The target is a bacterial RNA-binding S4 domain-containing protein.

Target sequence: MRLDQFLQKTGIVKRRSLAKEICDRGQVEIGGRSAKAAHEVSPKDILKVKFHDRRCTYTVLGIPQGNVKKEDRVKYAQLTSEERFHEE

Starting binder sequence: SEEAEYERRVDEIYAEYADEIRAFIAEQGGGLYENLKKMPPEERDKVIMKMMKKLRERLGISEEDEQAFDDAFDRAFEKWEKEQEQ

Here is the predicted structure of the unmutated complex.
């Protein structure tokens, strides 16, 4: 599954267009390297996502096969770290 | 596959609602493109999601179809954006 699709399906980023944009801006890292929107996501990948007001780290637990209900999102991505801040 | 079935559902919703989505975008008034272009990506995204939610509620879109509708909306919105750039 593409990284941008995974971010959307798991609700980490609600719009796929935004997910693609933040990947292309280098705001998503896998294994300490920026990952592009088309990158194939695998179980056990560690995703670091930079938002304007926080940095979030997720562990990929599994790859969705279709649409994902809100209650089922935790089956696929586990938030392992969140660091909130104000950018000046 | 389930993803292929999902994409077919997005296609069906797009075919059904594309005209309504385009009319809704036009309803927001002149200057929408220029205002959104000035925004940081995350702020722009919030505005677009608010538009999606408002139109879903107006049209009575079921909870089952919310994500597929938003993907269809986003497709129509991207097409509209490209037309503004020409």

All structures and binding effects described here are computed predictions, not measurements.

## Variant 1: E2D + D45N

The binder's Glu2 grazes target Gln65 and Gly66, while its Asp45 rests against target Arg15 and Leu18 and forms a salt bridge with the arginine. What do you predict E2D + D45N does to target engagement?

Result: Probably weaker engagement. Asp2 makes the same glancing contacts, and binder Glu3 gains a hydrogen bond to the backbone of target Gly66. Asn45 keeps the packing but loses the salt bridge. That lost charge is the likeliest cause, though the substitutions are not tested separately.

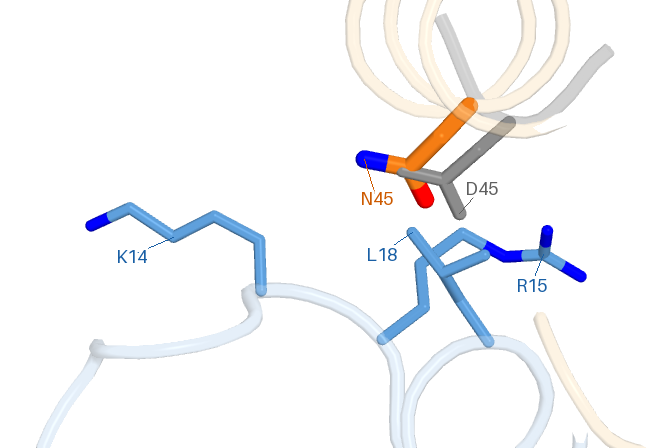
D45N beside target Lys14, Arg15 and Leu18, with the old side chain in gray, the new one in orange and target residues in blue. Each close-up shows one of several predicted models, with close polar atoms joined by dashes; some don't hold up in repeat predictions, and the text doesn't count them.

## Variant 2: D71S

Binder Asp71, on helix 4, hydrogen-bonds to target Gln8. What is the predicted effect of D71S on binding?

Result: Negative. The variant has no reliable bound structure, so its contacts are unknown. Serine is shorter and uncharged, and may be a poorer partner for Gln8.

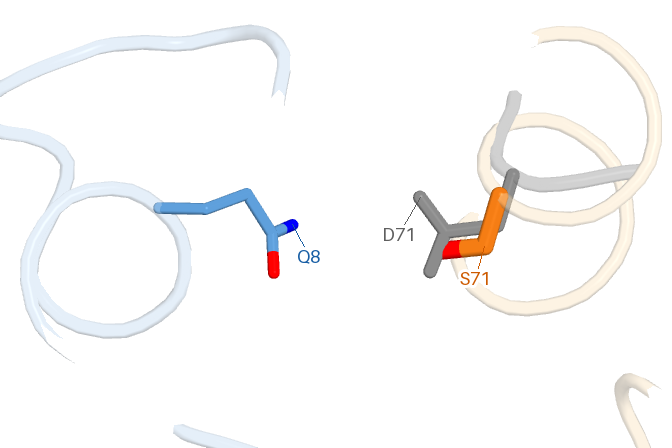
D71S beside target Gln8.

## Variant 3: Y6R

Binder Tyr6, on helix 1, lies against target Asn67. Can Y6R out-bind the incumbent, which is still the starting design?

Result: No, it is predicted to fall short. How it sits on the target is uncertain. A flexible, charged arginine may be a poor replacement for a flat ring against this target loop.

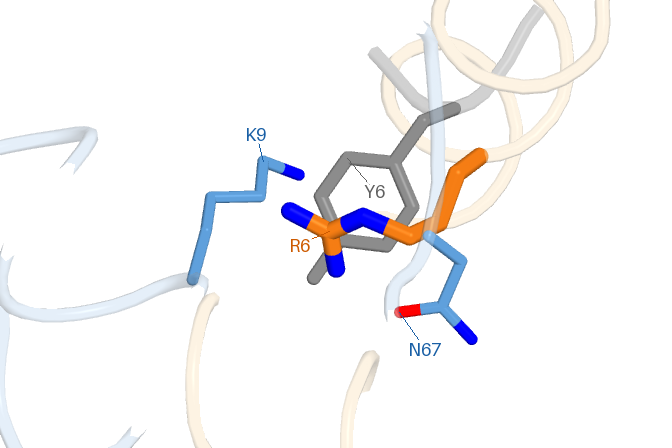
Y6R beside target Lys9 and Asn67.

## Variant 4: D74W

Binder Asp74, on helix 4, makes a salt bridge with target Arg15 and a hydrogen bond to target Ser17. What happens to engagement with D74W?

Result: Probably much weaker engagement. No dependable binding arrangement emerges. Tryptophan cannot replace the carboxylate's charge pairing, and its bulk may also crowd this polar site.

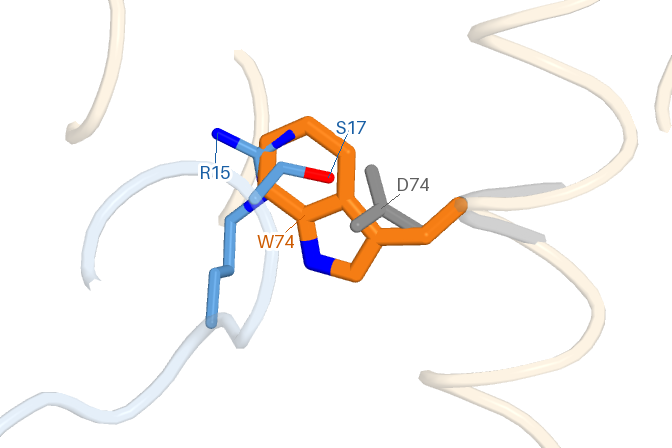
D74W, laid onto the earlier design's pose, beside target Arg15 and Ser17.

## Variant 5: P41I

Binder Pro41, on helix 3, sits against target Glu21 and Arg25. What is the expected effect of P41I on binding?

Result: Positive, and this variant becomes the incumbent. Ile41 still contacts Glu21 but trades Arg25 for target Leu18. A larger hydrophobic side chain plausibly suits the leucine, although replacing proline could also affect the helix itself.

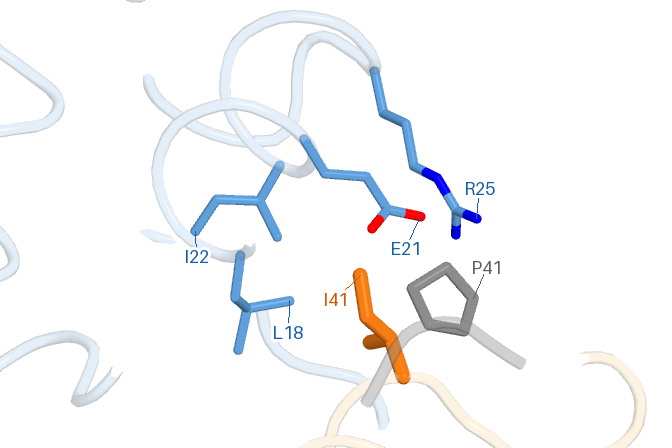
P41I beside target Leu18, Glu21, Ile22 and Arg25.

## Variant 6: D45E

Binder Asp45, on helix 3, touches target Leu18 and Arg15, pairing with the arginine's charge. Can D45E out-bind the incumbent?

Result: Yes, it is predicted to, and D45E is carried forward. Glu45 keeps the salt bridge and the Leu18 contact. Meanwhile, binder Ile41 loses its packing against Leu18, and binder Arg44 comes close to the like-charged Arg15. These contacts do not explain the gain, but glutamate's extra methylene may allow better salt bridge geometry.

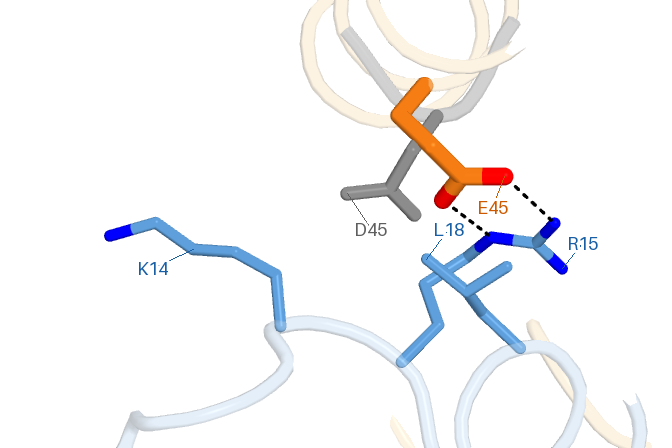
D45E beside target Lys14, Arg15 and Leu18.

## Variant 7: A76E

Binder Ala76, on helix 4, has no lasting contact with the target. What consequence do you predict for A76E?

Result: Probably no change in engagement, so the incumbent stays. Glu76 finds no partner either, which likely explains the tie. Binder Glu42 loses its contact with target His52 at no evident cost.

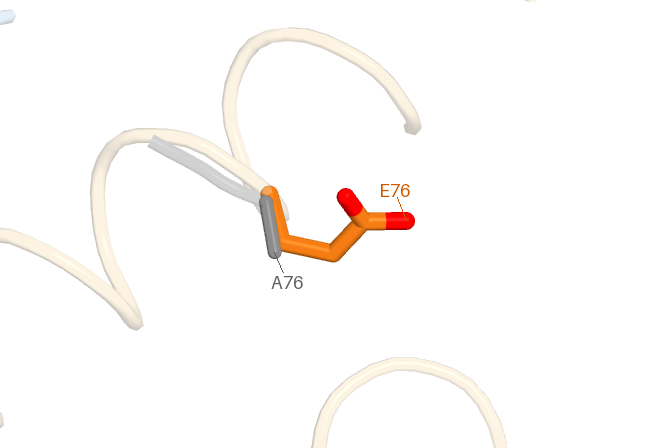
A76E, with no target residue close enough to draw.

## Variant 8: S1G + Q67V

The binder's Ser1 brushes target Gln65, and its Gln67 leans on target Asn67. How is S1G + Q67V expected to affect binding?

Result: Negatively. Gly1 makes no steady contact, Val67 still meets Asn67, and binder Glu7 gains a salt bridge with target Arg16, so the contacts offer no clear explanation. Valine lacks glutamine's polar amide and is less comfortable in a helix, but either substitution could be responsible.

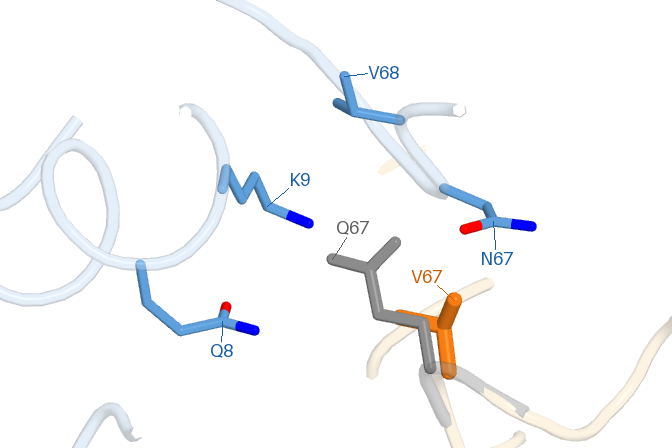
Q67V beside target Gln8, Lys9, Asn67 and Val68.

## Variant 9: E20K + D70N

Neither Glu20 on the binder's helix 1 nor Asp70 on its helix 4 touches the target consistently. Can E20K + D70N out-bind the incumbent?

Result: Yes, by prediction it can, and both substitutions are kept. Lys20 and Asn70 also lack steady target contacts, so direct interactions do not account for the gain. The pair makes a very acidic binder less negative, which might ease repulsion within it. Neither substitution can be credited alone.

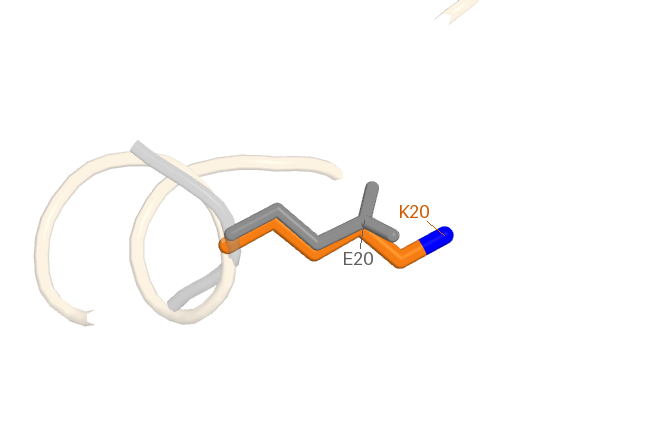
E20K, with no target residue near enough to show.

## Variant 10: E42V

Binder Glu42, on helix 3, rests against target His52. What would E42V do to engagement?

Result: Probably no change, and Glu42 stays. Val42 touches the same histidine, suggesting that this contact does not depend on a negative charge.

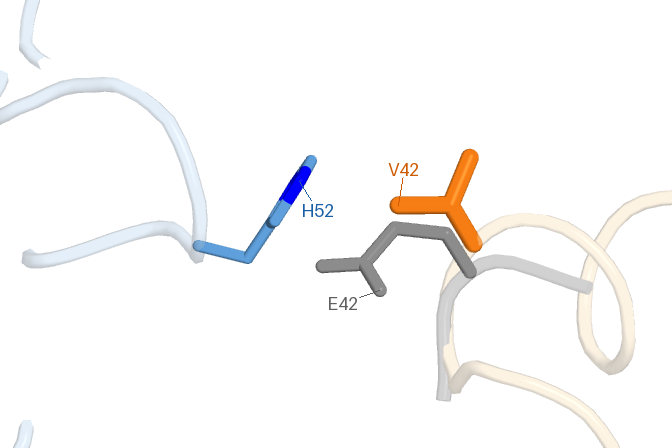
E42V beside target His52.

## Variant 11: I41P + E45D

In the incumbent, Ile41 only skims target Leu18, Glu21 and Arg25, while Glu45 pairs with target Arg15 and touches Leu18. I41P + E45D restores both starting residues. What is its predicted effect on binding?

Result: Strongly negative. Pro41 skims the same residues, and Asp45 still forms the salt bridge. Farther away, packing is lost between binder Glu2 and target Gln65 and between binder Tyr6 and target Gly66. Binder Gln67 also loses a hydrogen bond to the backbone of target Val68. The binder may be seated differently, though this variant cannot show which substitution matters.

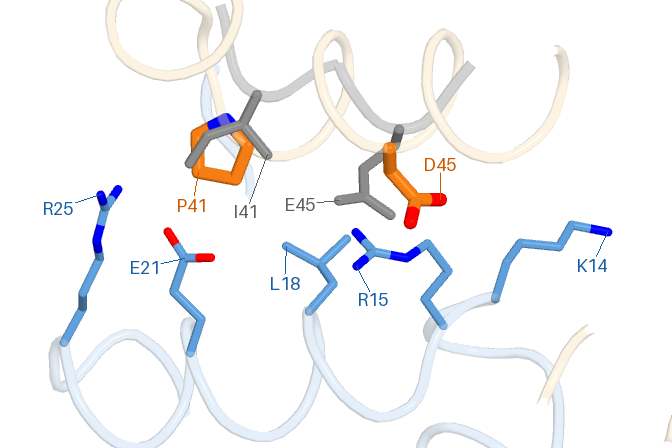
I41P + E45D beside target Lys14, Arg15, Leu18, Glu21 and Arg25.

## Variant 12: E45D

Here only binder Glu45 changes, the residue that bridges to target Arg15 and contacts target Leu18. With Ile41 in place, can E45D out-bind the incumbent?

Result: No, it is predicted to fall far short. Asp45 retains the salt bridge and packs against both residues, and Ile41 even gains packing against target Leu18 and Glu21. Binder Arg44 now lies near target Arg25 instead of Arg15. Nothing here obviously explains so large a loss, but together with variant 6 it suggests that the acid's reach matters.

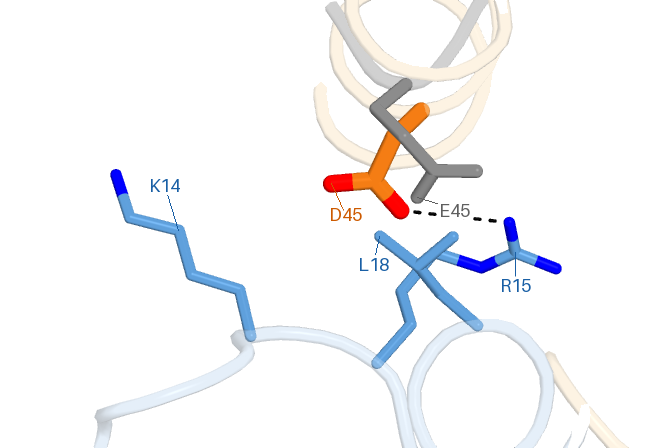
E45D beside target Lys14, Arg15 and Leu18.

## Variant 13: E3A + E7D

Binder Glu3 forms a salt bridge with target Lys9 and hydrogen-bonds to target Gln5 and the backbone of Gly66. Binder Glu7 just reaches Gln5. What do you predict for E3A + E7D?

Result: Probably weaker engagement. Ala3 makes only a backbone-to-backbone hydrogen bond with target Gln65, and Asp7 stays marginal. The binder's Glu2, Tyr6 and Gln67 lose their contacts with target Gln65, Gly66 and Val68, respectively. Removing the Glu3 carboxylate is the likelier cause, although E7D may contribute.

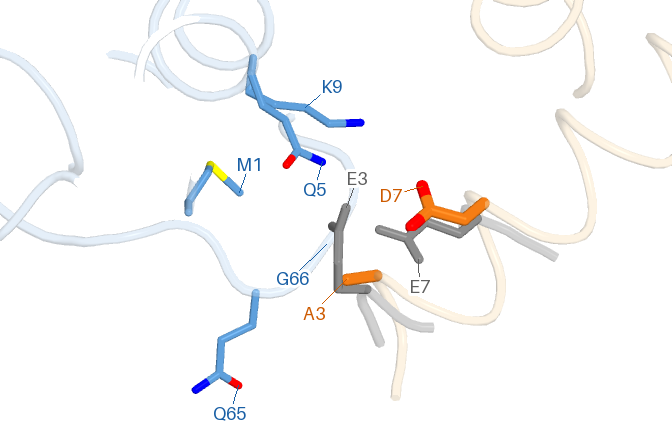
E3A + E7D beside target Met1, Gln5, Lys9, Gln65 and Gly66.

## Variant 14: D65N

Binder Asp65, on helix 4, has no regular partner on the target. What is the computed effect of D65N on binding?

Result: Neutral, so it is not kept. Asn65 has no partner either. Apparently, making the binder less negative does not help at every position.

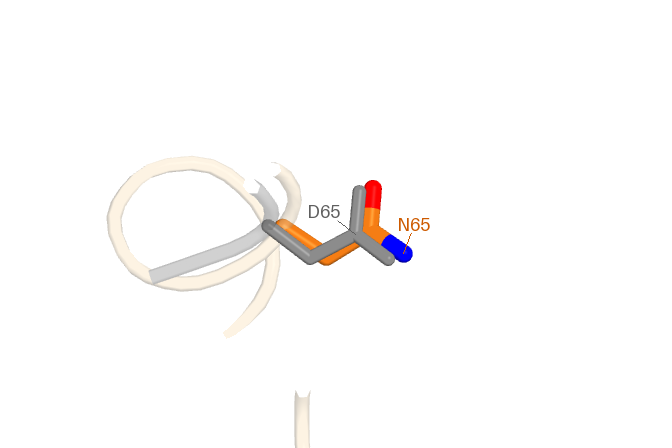
D65N, with no target residue within drawing range.

## Variant 15: K54E

Binder Lys54, on helix 3, makes no persistent target contact. Can the charge reversal K54E out-bind the incumbent?

Result: No, the prediction is a tie, and Lys54 stays. Glu54 also remains out of contact, which is probably why either charge is tolerated.

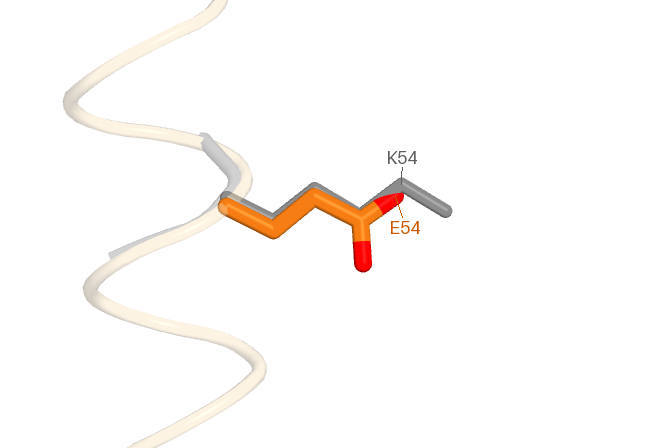
K54E, with no target residue close enough to appear.

## Variant 16: Y6F

Binder Tyr6 now lies against target Gly66 and Asn67. What happens to engagement when Y6F removes its hydroxyl?

Result: Probably no change, and Tyr6 is retained. Phe6 preserves both contacts. Set beside the loss with Y6R, this suggests that the aromatic ring does the work and the hydroxyl is dispensable.

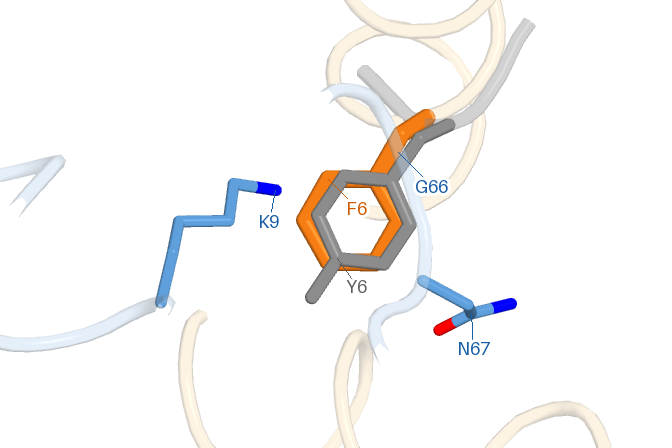
Y6F beside target Lys9, Gly66 and Asn67.

## Variant 17: E3Y

Binder Glu3 holds target Lys9 by a salt bridge, and target Gln5 and Gly66 by hydrogen bonds. What is the predicted effect of E3Y on binding?

Result: Strongly negative. Tyr3 packs against target Met1, Gln5 and Lys9, and its backbone hydrogen-bonds to that of target Gln65. Binder Glu7 gains a salt bridge with target Arg16, while binder Tyr6 and Gln67 lose their contacts with target Gly66 and Val68, respectively. The added packing apparently cannot replace glutamate's polar network.

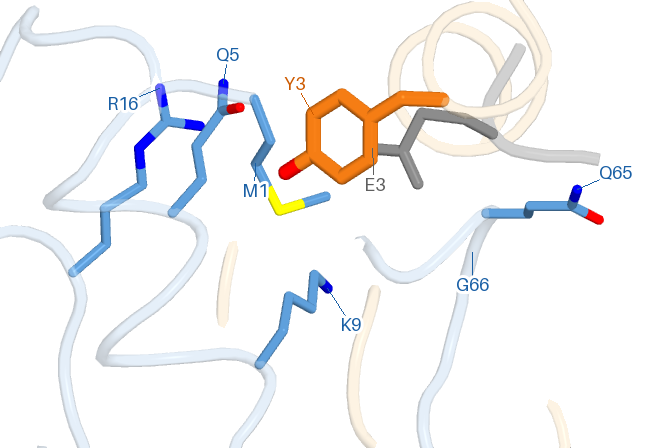
E3Y beside target Met1, Gln5, Lys9, Arg16, Gln65 and Gly66.

## The final design

The best design is variant 9, which carries E20K + P41I + D45E + D70N. It is predicted to bind far better than the starting design, and its interface is modelled with confidence.

Final binder sequence: SEEAEYERRVDEIYAEYADKIRAFIAEQGGGLYENLKKMPIEEREKVIMKMMKKLRERLGISEEDEQAFNDAFDRAFEKWEKEQEQ

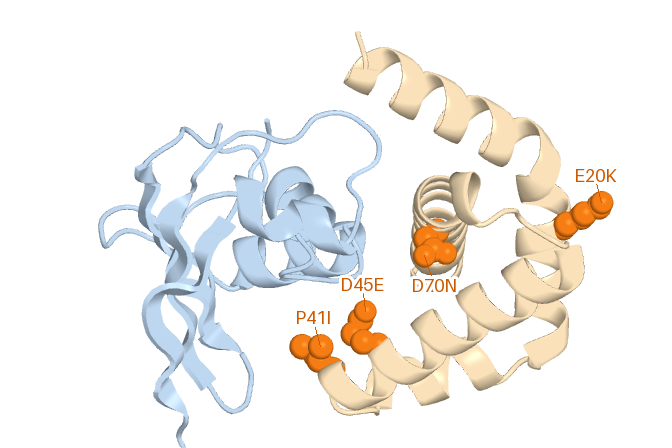
The whole final complex, with the target in pale blue, the binder in pale orange and side chains that differ from the start as orange spheres.

## What this target wants

The predictions favor well-placed acids facing the target's basic residues. Target Arg15 is central, pairing with binder Glu45 and Asp74. At position 45, glutamate is clearly preferred to aspartate. At position 74, aspartate also hydrogen-bonds to target Ser17 and fares far better than tryptophan. Binder Ile48, Met49 and Met52 pack around Arg15, while binder Arg44 and Glu78 pair with target Glu21 and Lys20, respectively, though no variant tests these positions.

On the binder's helix 1, the predictions favor glutamate at position 3, facing target Gln5, Lys9 and Gly66, and an aromatic ring at position 6, against target Gly66 and Asn67. Elsewhere on the binder, they favor isoleucine over proline at 41, and Lys20 with Asn70 as a pair. The substitutions tried at 42, 54, 65 and 76 make little difference.

The changes to avoid are shortening Glu45, replacing Glu3 or Asp74 with bulky aromatics, and putting arginine at 6 or serine at 71. Asn45, Ala3 and Val67 are also suspect, though each appears only alongside another substitution. Keeping a salt bridge is not always enough: at position 45, a single methylene makes a large difference to predicted binding.